How does a binder grip a surface where positive charges, histidine rings and greasy side chains lie side by side? This site on the molybdopterin synthase sulfur carrier subunit, from an unclassified Chloroflexota organism, spreads all three across its strands and loops, along with acidic residues and exposed backbone.

Target sequence: MSRVNVRLHGVFSDFAGGARSTTVDASTVGAAIDALARRFPSLRERLRDEHGRLREHIGVFARGEEIQHAGGESQAVADGDTVHIVPAMSGGG

Starting nanobody (VHH) sequence: EVQLVESGGGLVQTGDSLRLSCAASGSISEFFMWAWFRQAPGKQRELVADVYDKLPDYYADFAKVRFTISRDTAKQTVYLQMSSLRPEDTAVYYCAVVKGLKTYWGQGTQVTVSS

Structure prediction before any mutation:
Amino acid sequence: MSRVNVRLHGVFSDFAGGARSTTVDASTVGAAIDALARRFPSLRERLRDEHGRLREHIGVFARGEEIQHAGGESQAVADGDTVHIVPAMSGGG
Amino acid sequence: EVQLVESGGGLVQTGDSLRLSCAASGSISEFFMWAWFRQAPGKQRELVADVYDKLPDYYADFAKVRFTISRDTAKQTVYLQMSSLRPEDTAVYYCAVVKGLKTYWGQGTQVTVSS
Repeated sequence: MSRVNVRLHGVFSDFAGGARSTTVDASTVGAAIDALARRFPSLRERLRDEHGRLREHIGVFARGEEIQHAGGESQAVADGDTVHIVPAMSGGG
Repeated sequence: EVQLVESGGGLVQTGDSLRLSCAASGSISEFFMWAWFRQAPGKQRELVADVYDKLPDYYADFAKVRFTISRDTAKQTVYLQMSSLRPEDTAVYYCAVVKGLKTYWGQGTQVTVSS
């Protein structure tokens, strides 16, 4: 288990009671997302679909990389890592 | 709506310093995430650094020692001071702002670091 900082940007902060950052214990990015959803239940359906997959238009960054182009949710995290949850760019830009 | 314009890129040599600027049009709040990303040819865009509310500034591991992000609220401008540049830093650097449901992007500024 690693202590991971999660930064919540834009609308995701709203669904976490205004929190801009929170700390969770997790060993992978996916586990950090699940721990976040347990703490803030209103985030659960905004982060994952009914099949448990991350929604397509969410940006999740770990170690500077969007996870879909790296190790995905199985990517390991270390103590002091920061995971960013970012609304995806909209409107074709 | 936010429009972002990056500037300050160019061709430099290994070891040089360079300061990028990103000017915003439209209203910018200290509560918005304001960030630099970069994308090298054939590679994925990666987060370099960001300033977000009162939180400590974030830096990716490759940037922690060599780059500094800063914000001038009066000028609605964010900066990226890059030092000890390496060929691996060659990329288009993009400024981004997260506001509500949207992430706004600039057009990018090219940084090329020669050996």

All structures here are predicted, and every verdict on binding is computed from their interfaces rather than measured. Numbering runs sequentially along each chain. Each candidate is built on and compared with the current lead, initially the starting nanobody.

## Position 55

What does Leu55Val do in CDR2?

It is predicted to weaken binding greatly and is dropped. Leucine rests against the target's Arg7, Arg20 and Ser21, whereas the valine candidate cannot be placed reliably. The shorter side chain may fail to reach that patch.

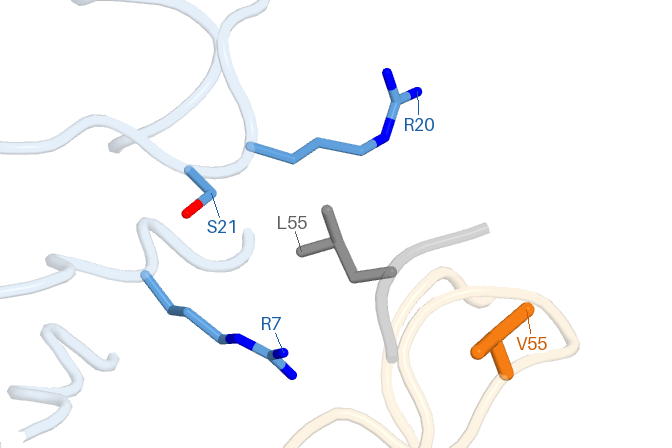
Leu55Val is overlaid on the earlier pose near target Arg7, Arg20 and Ser21, with the old side chain gray, the new orange and target residues blue. Throughout, dashed lines are the polar contacts of just the one model drawn; a bond that most other predictions lack is treated as absent in the text.

## Positions 31 and 100

How does Phe31Tyr/Gly100Arg, in CDR1 and CDR3, fare?

Predicted binding is much weaker, so neither mutation is kept. In the current lead, Phe31 touches target Arg20, and Gly100 forms a backbone-to-backbone hydrogen bond with target Val11. Arginine might crowd that close approach, but with two mutations and no dependable pose, the cause remains open.

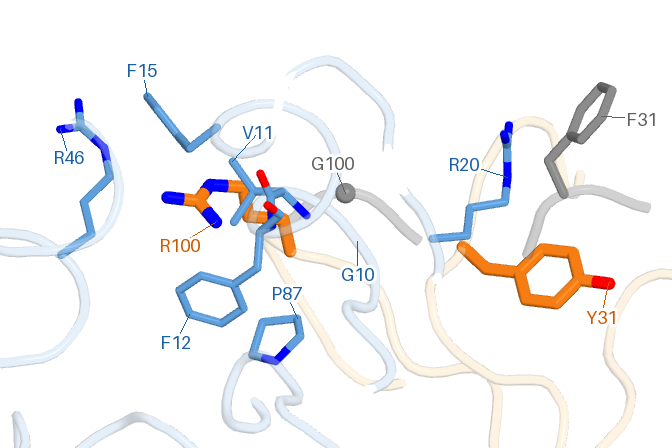
Phe31Tyr/Gly100Arg is overlaid on the earlier pose near target Gly10, Val11 and Arg20.

## Positions 52 and 102

What follows from Tyr52Leu/Lys102Asn, in CDR2 and CDR3?

This is a poorer predicted binder, and the current lead stays. Tyr52 lies against target Leu8, His9 and Arg20 and hydrogen-bonds to the Leu8 backbone. Leucine touches only Arg7 and Arg20, and the binder's Phe31 loses its Arg20 contact. Either residue at 102 merely grazes target Pro87 and Ala88, making position 52 the likelier, though unproven, cause.

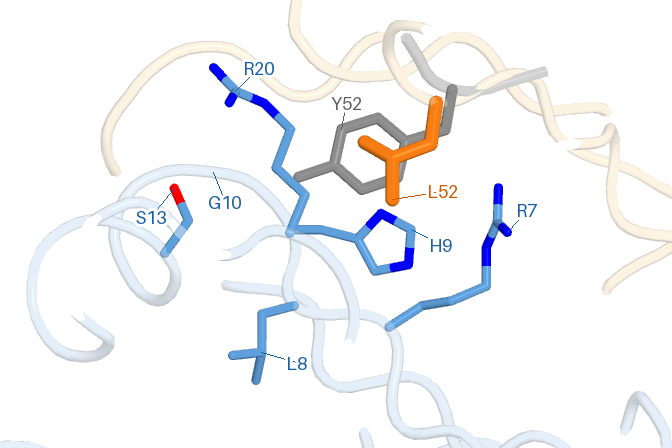
Tyr52Leu is shown with target Arg7, Leu8, His9 and Arg20.

## Position 56

How does Pro56Gln affect CDR2's hold?

It is predicted to be harmless but brings no gain, so proline stays. Both residues hydrogen-bond to target Arg7 through their backbone, which probably explains why this side-chain exchange matters little.

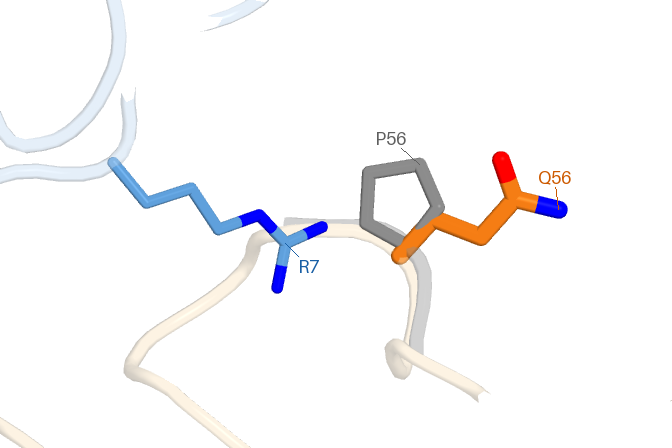
Pro56Gln is shown beside target Arg7.

## Position 58

What happens with Tyr58Asn in CDR2?

The mutation is predicted to be very damaging and is discarded. Tyrosine covers Thr82 and His84 on a target strand, while the asparagine candidate has no trustworthy placement. A small amide probably cannot replace the ring's broad packing surface.

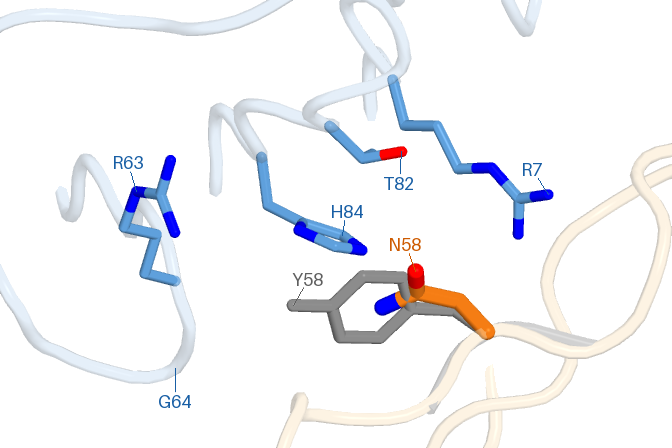
Tyr58Asn is overlaid on the earlier pose near target Thr82 and His84.

## Position 52

What does Tyr52Arg bring to CDR2?

It gives a far poorer predicted binder, and tyrosine stays. No reliable complex emerges to show new contacts. As with leucine, the ring and hydroxyl that meet target Leu8 and His9 are gone, and arginine may also be repelled by target Arg7 and Arg20.

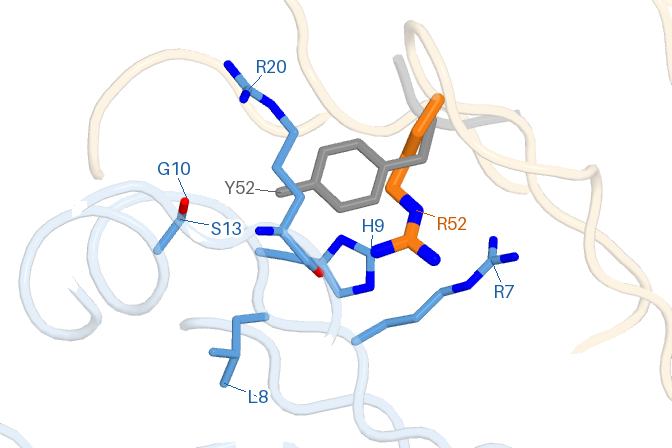
Tyr52Arg is overlaid on the earlier pose near target Arg7, Leu8, His9 and Arg20.

## Positions 31 and 55

How does Phe31Tyr/Leu55Phe, in CDR1 and CDR2, compare?

Predicted binding is far weaker, and the pair is set aside. Both original residues lean on target Arg20, and the candidate's pose is uncertain. Together with the valine result, this could mean that position 55 needs leucine's shape, but Phe31Tyr also appears in an earlier weakened candidate and may be responsible.

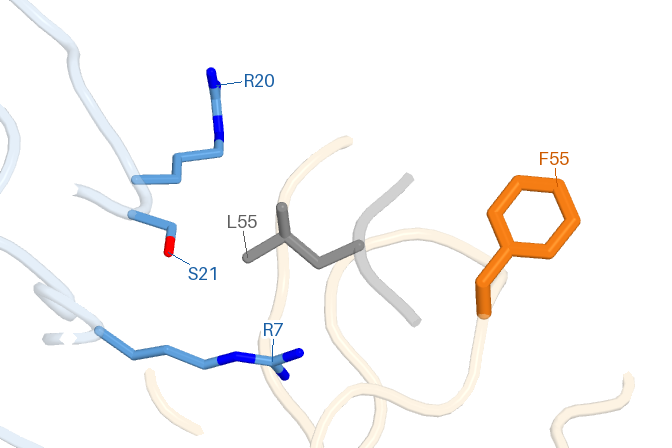
Leu55Phe is overlaid on the earlier pose near target Arg7, Arg20 and Ser21.

## Positions 33 and 102

What comes of Met33Glu/Lys102Thr, in CDR1 and CDR3?

The pair is predicted to strengthen binding, and this candidate becomes the current lead. Methionine simply rests on target His9. Glutamate keeps that contact and adds hydrogen bonds to His9 and the Gly10 backbone, suggesting that this spot suits a polar acceptor. Thr102, like lysine, only skims the target.

Elsewhere, the binder's Gln44 shifts its packing from target His69 to Glu65 and Gln68 and bonds to the Glu66 backbone. Binder Glu46 no longer holds its charge close to target Glu65, and Phe31 leaves target Arg20. Glu33 offers the clearer chemical explanation, but neither mutation is tested alone.

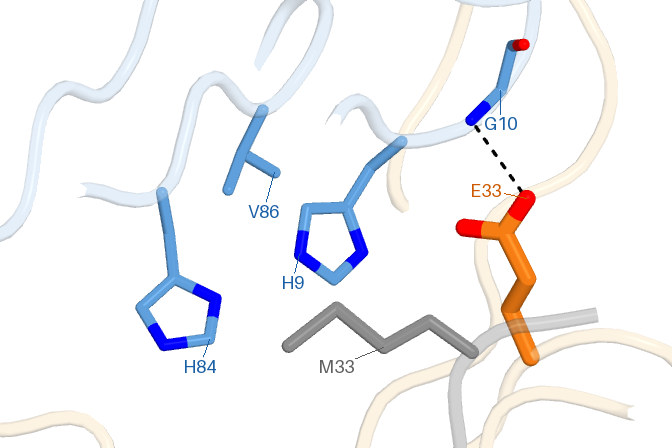
Met33Glu is shown with target His9, Gly10, His84 and Val86.

## Positions 102 and 103

What is the effect of Thr102Lys/Thr103Asp in CDR3?

It is predicted to be very harmful and is not retained. Thr103 nestles against target Val86 and Met89 and hydrogen-bonds to the backbone of Pro87, Ala88 and Ser90. The candidate lacks a credible pose. Burying aspartate's charge here is plausibly costly, although restoring Lys102 may contribute.

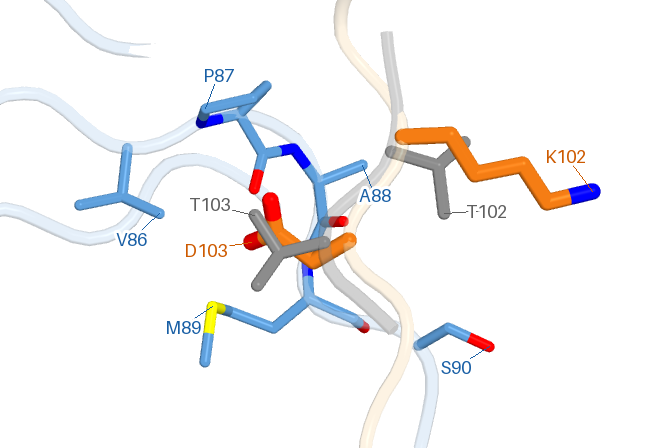
Thr102Lys/Thr103Asp is overlaid on the earlier pose beside target Val86 through Ser90.

## Position 50

How does Asp50Arg fare in CDR2?

Predicted binding is much weaker, so aspartate remains. In the current lead, Asp50 forms a salt bridge with target Arg7. The arginine candidate cannot be positioned with confidence, but a bulky positive group would presumably turn that attraction into repulsion.

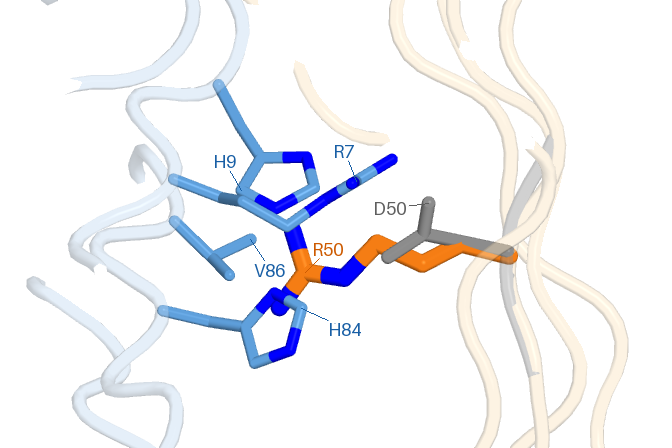
Asp50Arg is overlaid on the earlier pose near target Arg7, His9 and His84.

## Positions 33 and 56

What does Glu33Thr/Pro56Trp do across CDR1 and CDR2?

The pair is predicted to be severely damaging and is dropped. Threonine may be too short to reproduce glutamate's hydrogen bonds to target His9 and Gly10. Tryptophan, much larger than the tolerated glutamine, could disturb the backbone bond to target Arg7. No reliable pose is available to separate these possibilities.

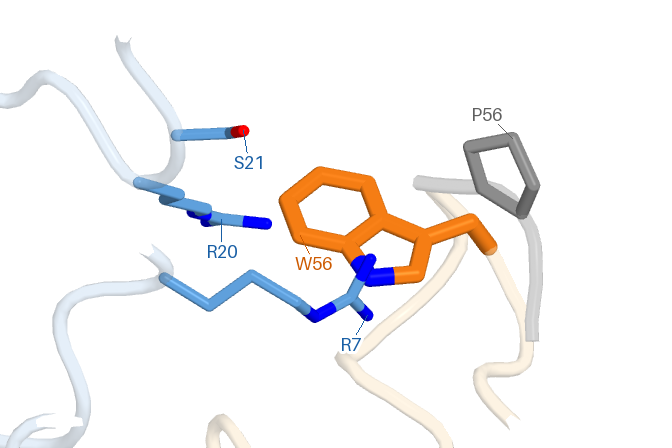
Pro56Trp is overlaid on the earlier pose near target Arg7, Arg20 and Ser21.

## Positions 52 and 103

Where does Tyr52Phe/Thr103Tyr, in CDR2 and CDR3, leave the design?

It makes a far poorer predicted binder, and the current lead stands. Without the hydroxyl, Phe52 loses the bond to target Leu8, though it still touches Arg7, His9 and Arg20. Tyr103 still meets target Val86 and Met89 but trades threonine's bonds to the target backbone for one to His9. Meanwhile, binder Glu33 loses its His9 bond and Gln44 its bond to target Glu66.

The new bonds, including one from binder Asp50 to target His84, apparently do not compensate. Either mutation could be responsible.

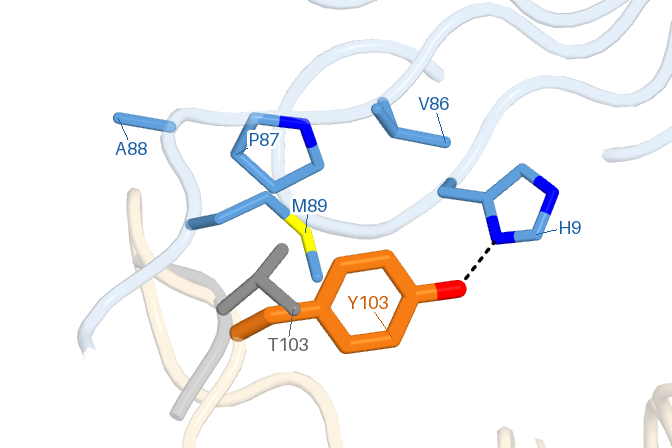
Thr103Tyr is shown with target His9 and Val86 through Met89.

## Position 98

What results from Val98Ile in CDR3?

The mutation is predicted to be advantageous and joins the current lead. Isoleucine touches the same target residues as valine, His9 and Pro87, and its extra carbon may fill the space more snugly.

CDR2 contacts also change. Asp57 gains salt bridges to target Arg7 and Arg20 and a backbone hydrogen bond to Arg7, while Tyr52 lets go of target Leu8 and His9. The benefit may therefore be partly indirect.

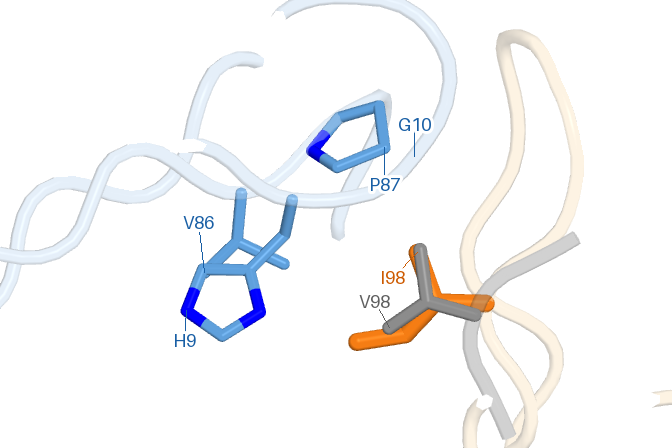
Val98Ile is shown with target His9, Gly10, Val86 and Pro87.

## Position 58

How does CDR2 respond to Tyr58Arg?

The mutation is predicted to weaken binding sharply, so tyrosine stays. Its ring still covers target Thr82 and His84, whereas arginine yields no dependable complex. Since asparagine also fares badly, the ring itself probably matters, and nearby target Arg7 and Arg63 may repel the added charge.

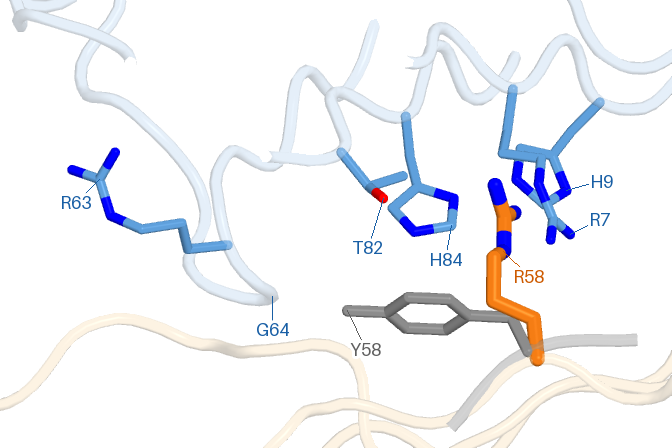
Tyr58Arg is overlaid on the earlier pose near target Arg7, Arg63, Thr82 and His84.

## Position 50

What follows from Asp50Ser in CDR2?

It is predicted to be tolerated, with no real change, and is not adopted. In the current lead, Asp50 no longer pairs with target Arg7 and only brushes His9, while serine makes no lasting contact. The acid seems dispensable in this setting, so the earlier arginine result may reflect added bulk or positive charge.

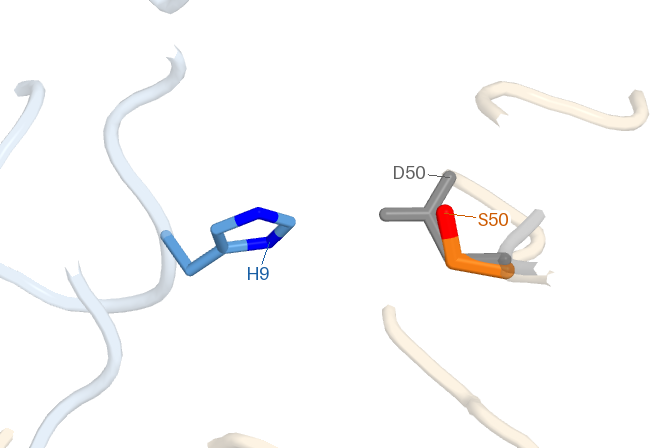
Asp50Ser is shown beside target His9.

## Position 57

What happens with Asp57Thr in CDR2?

Predicted binding is about the same, and aspartate stays. Threonine gives up the salt bridges to target Arg7 and Arg20 but keeps the backbone hydrogen bond to Arg7 and adds one from its side chain. Binder Trp105 also gains a bond to the target's Ser90 backbone. These gains may offset the lost charge pairing.

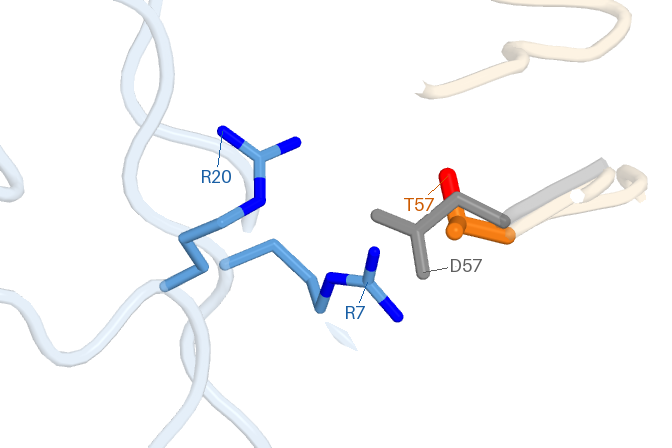
Asp57Thr is shown with target Arg7 and Arg20.

## What the target wants

The best design overall carries Met33Glu/Val98Ile/Lys102Thr and is a far better predicted binder than the starting nanobody, with a confidently modelled interface.

Final sequence: EVQLVESGGGLVQTGDSLRLSCAASGSISEFFEWAWFRQAPGKQRELVADVYDKLPDYYADFAKVRFTISRDTAKQTVYLQMSSLRPEDTAVYYCAVIKGLTTYWGQGTQVTVSS

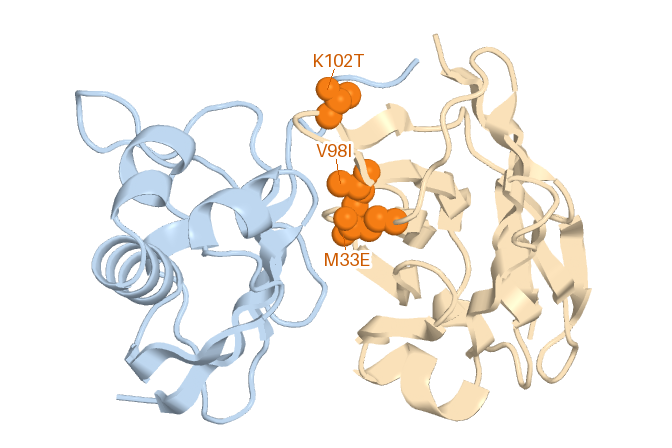
The final complex shows the target in pale blue and the binder in pale orange, with side chains that differ from the start as orange spheres.

Which features do the predictions favor?

Around target His9, they favor a hydrogen-bond acceptor, Glu33 (introduced together with Thr102), and hydrophobic Ile98. In CDR3, Gly100 and Leu101 meet target Val11, while compact Thr103 bonds to the backbone of target Pro87 and Ala88. CDR2 does best with tyrosines at 52 and 58, against target Arg20 and Thr82/His84 respectively, and with aspartate or threonine at 57 facing target Arg7. Leucine remains the safest choice at 55, although it is not a main contact in the final model.

The untested framework also contributes: Phe37, Leu47 and Trp105 together cover target Phe61, His84 and Met89, and Arg45 pairs with target Glu66.

The predictions allow Ser50 and Gln56 but disfavor arginine at 50, 52 or 58, valine at 55 and loss of the ring at 58. On the less certain evidence of paired mutations, they also discourage Tyr31, Thr33, Trp56, Arg100 and a charged or bulky residue at 103.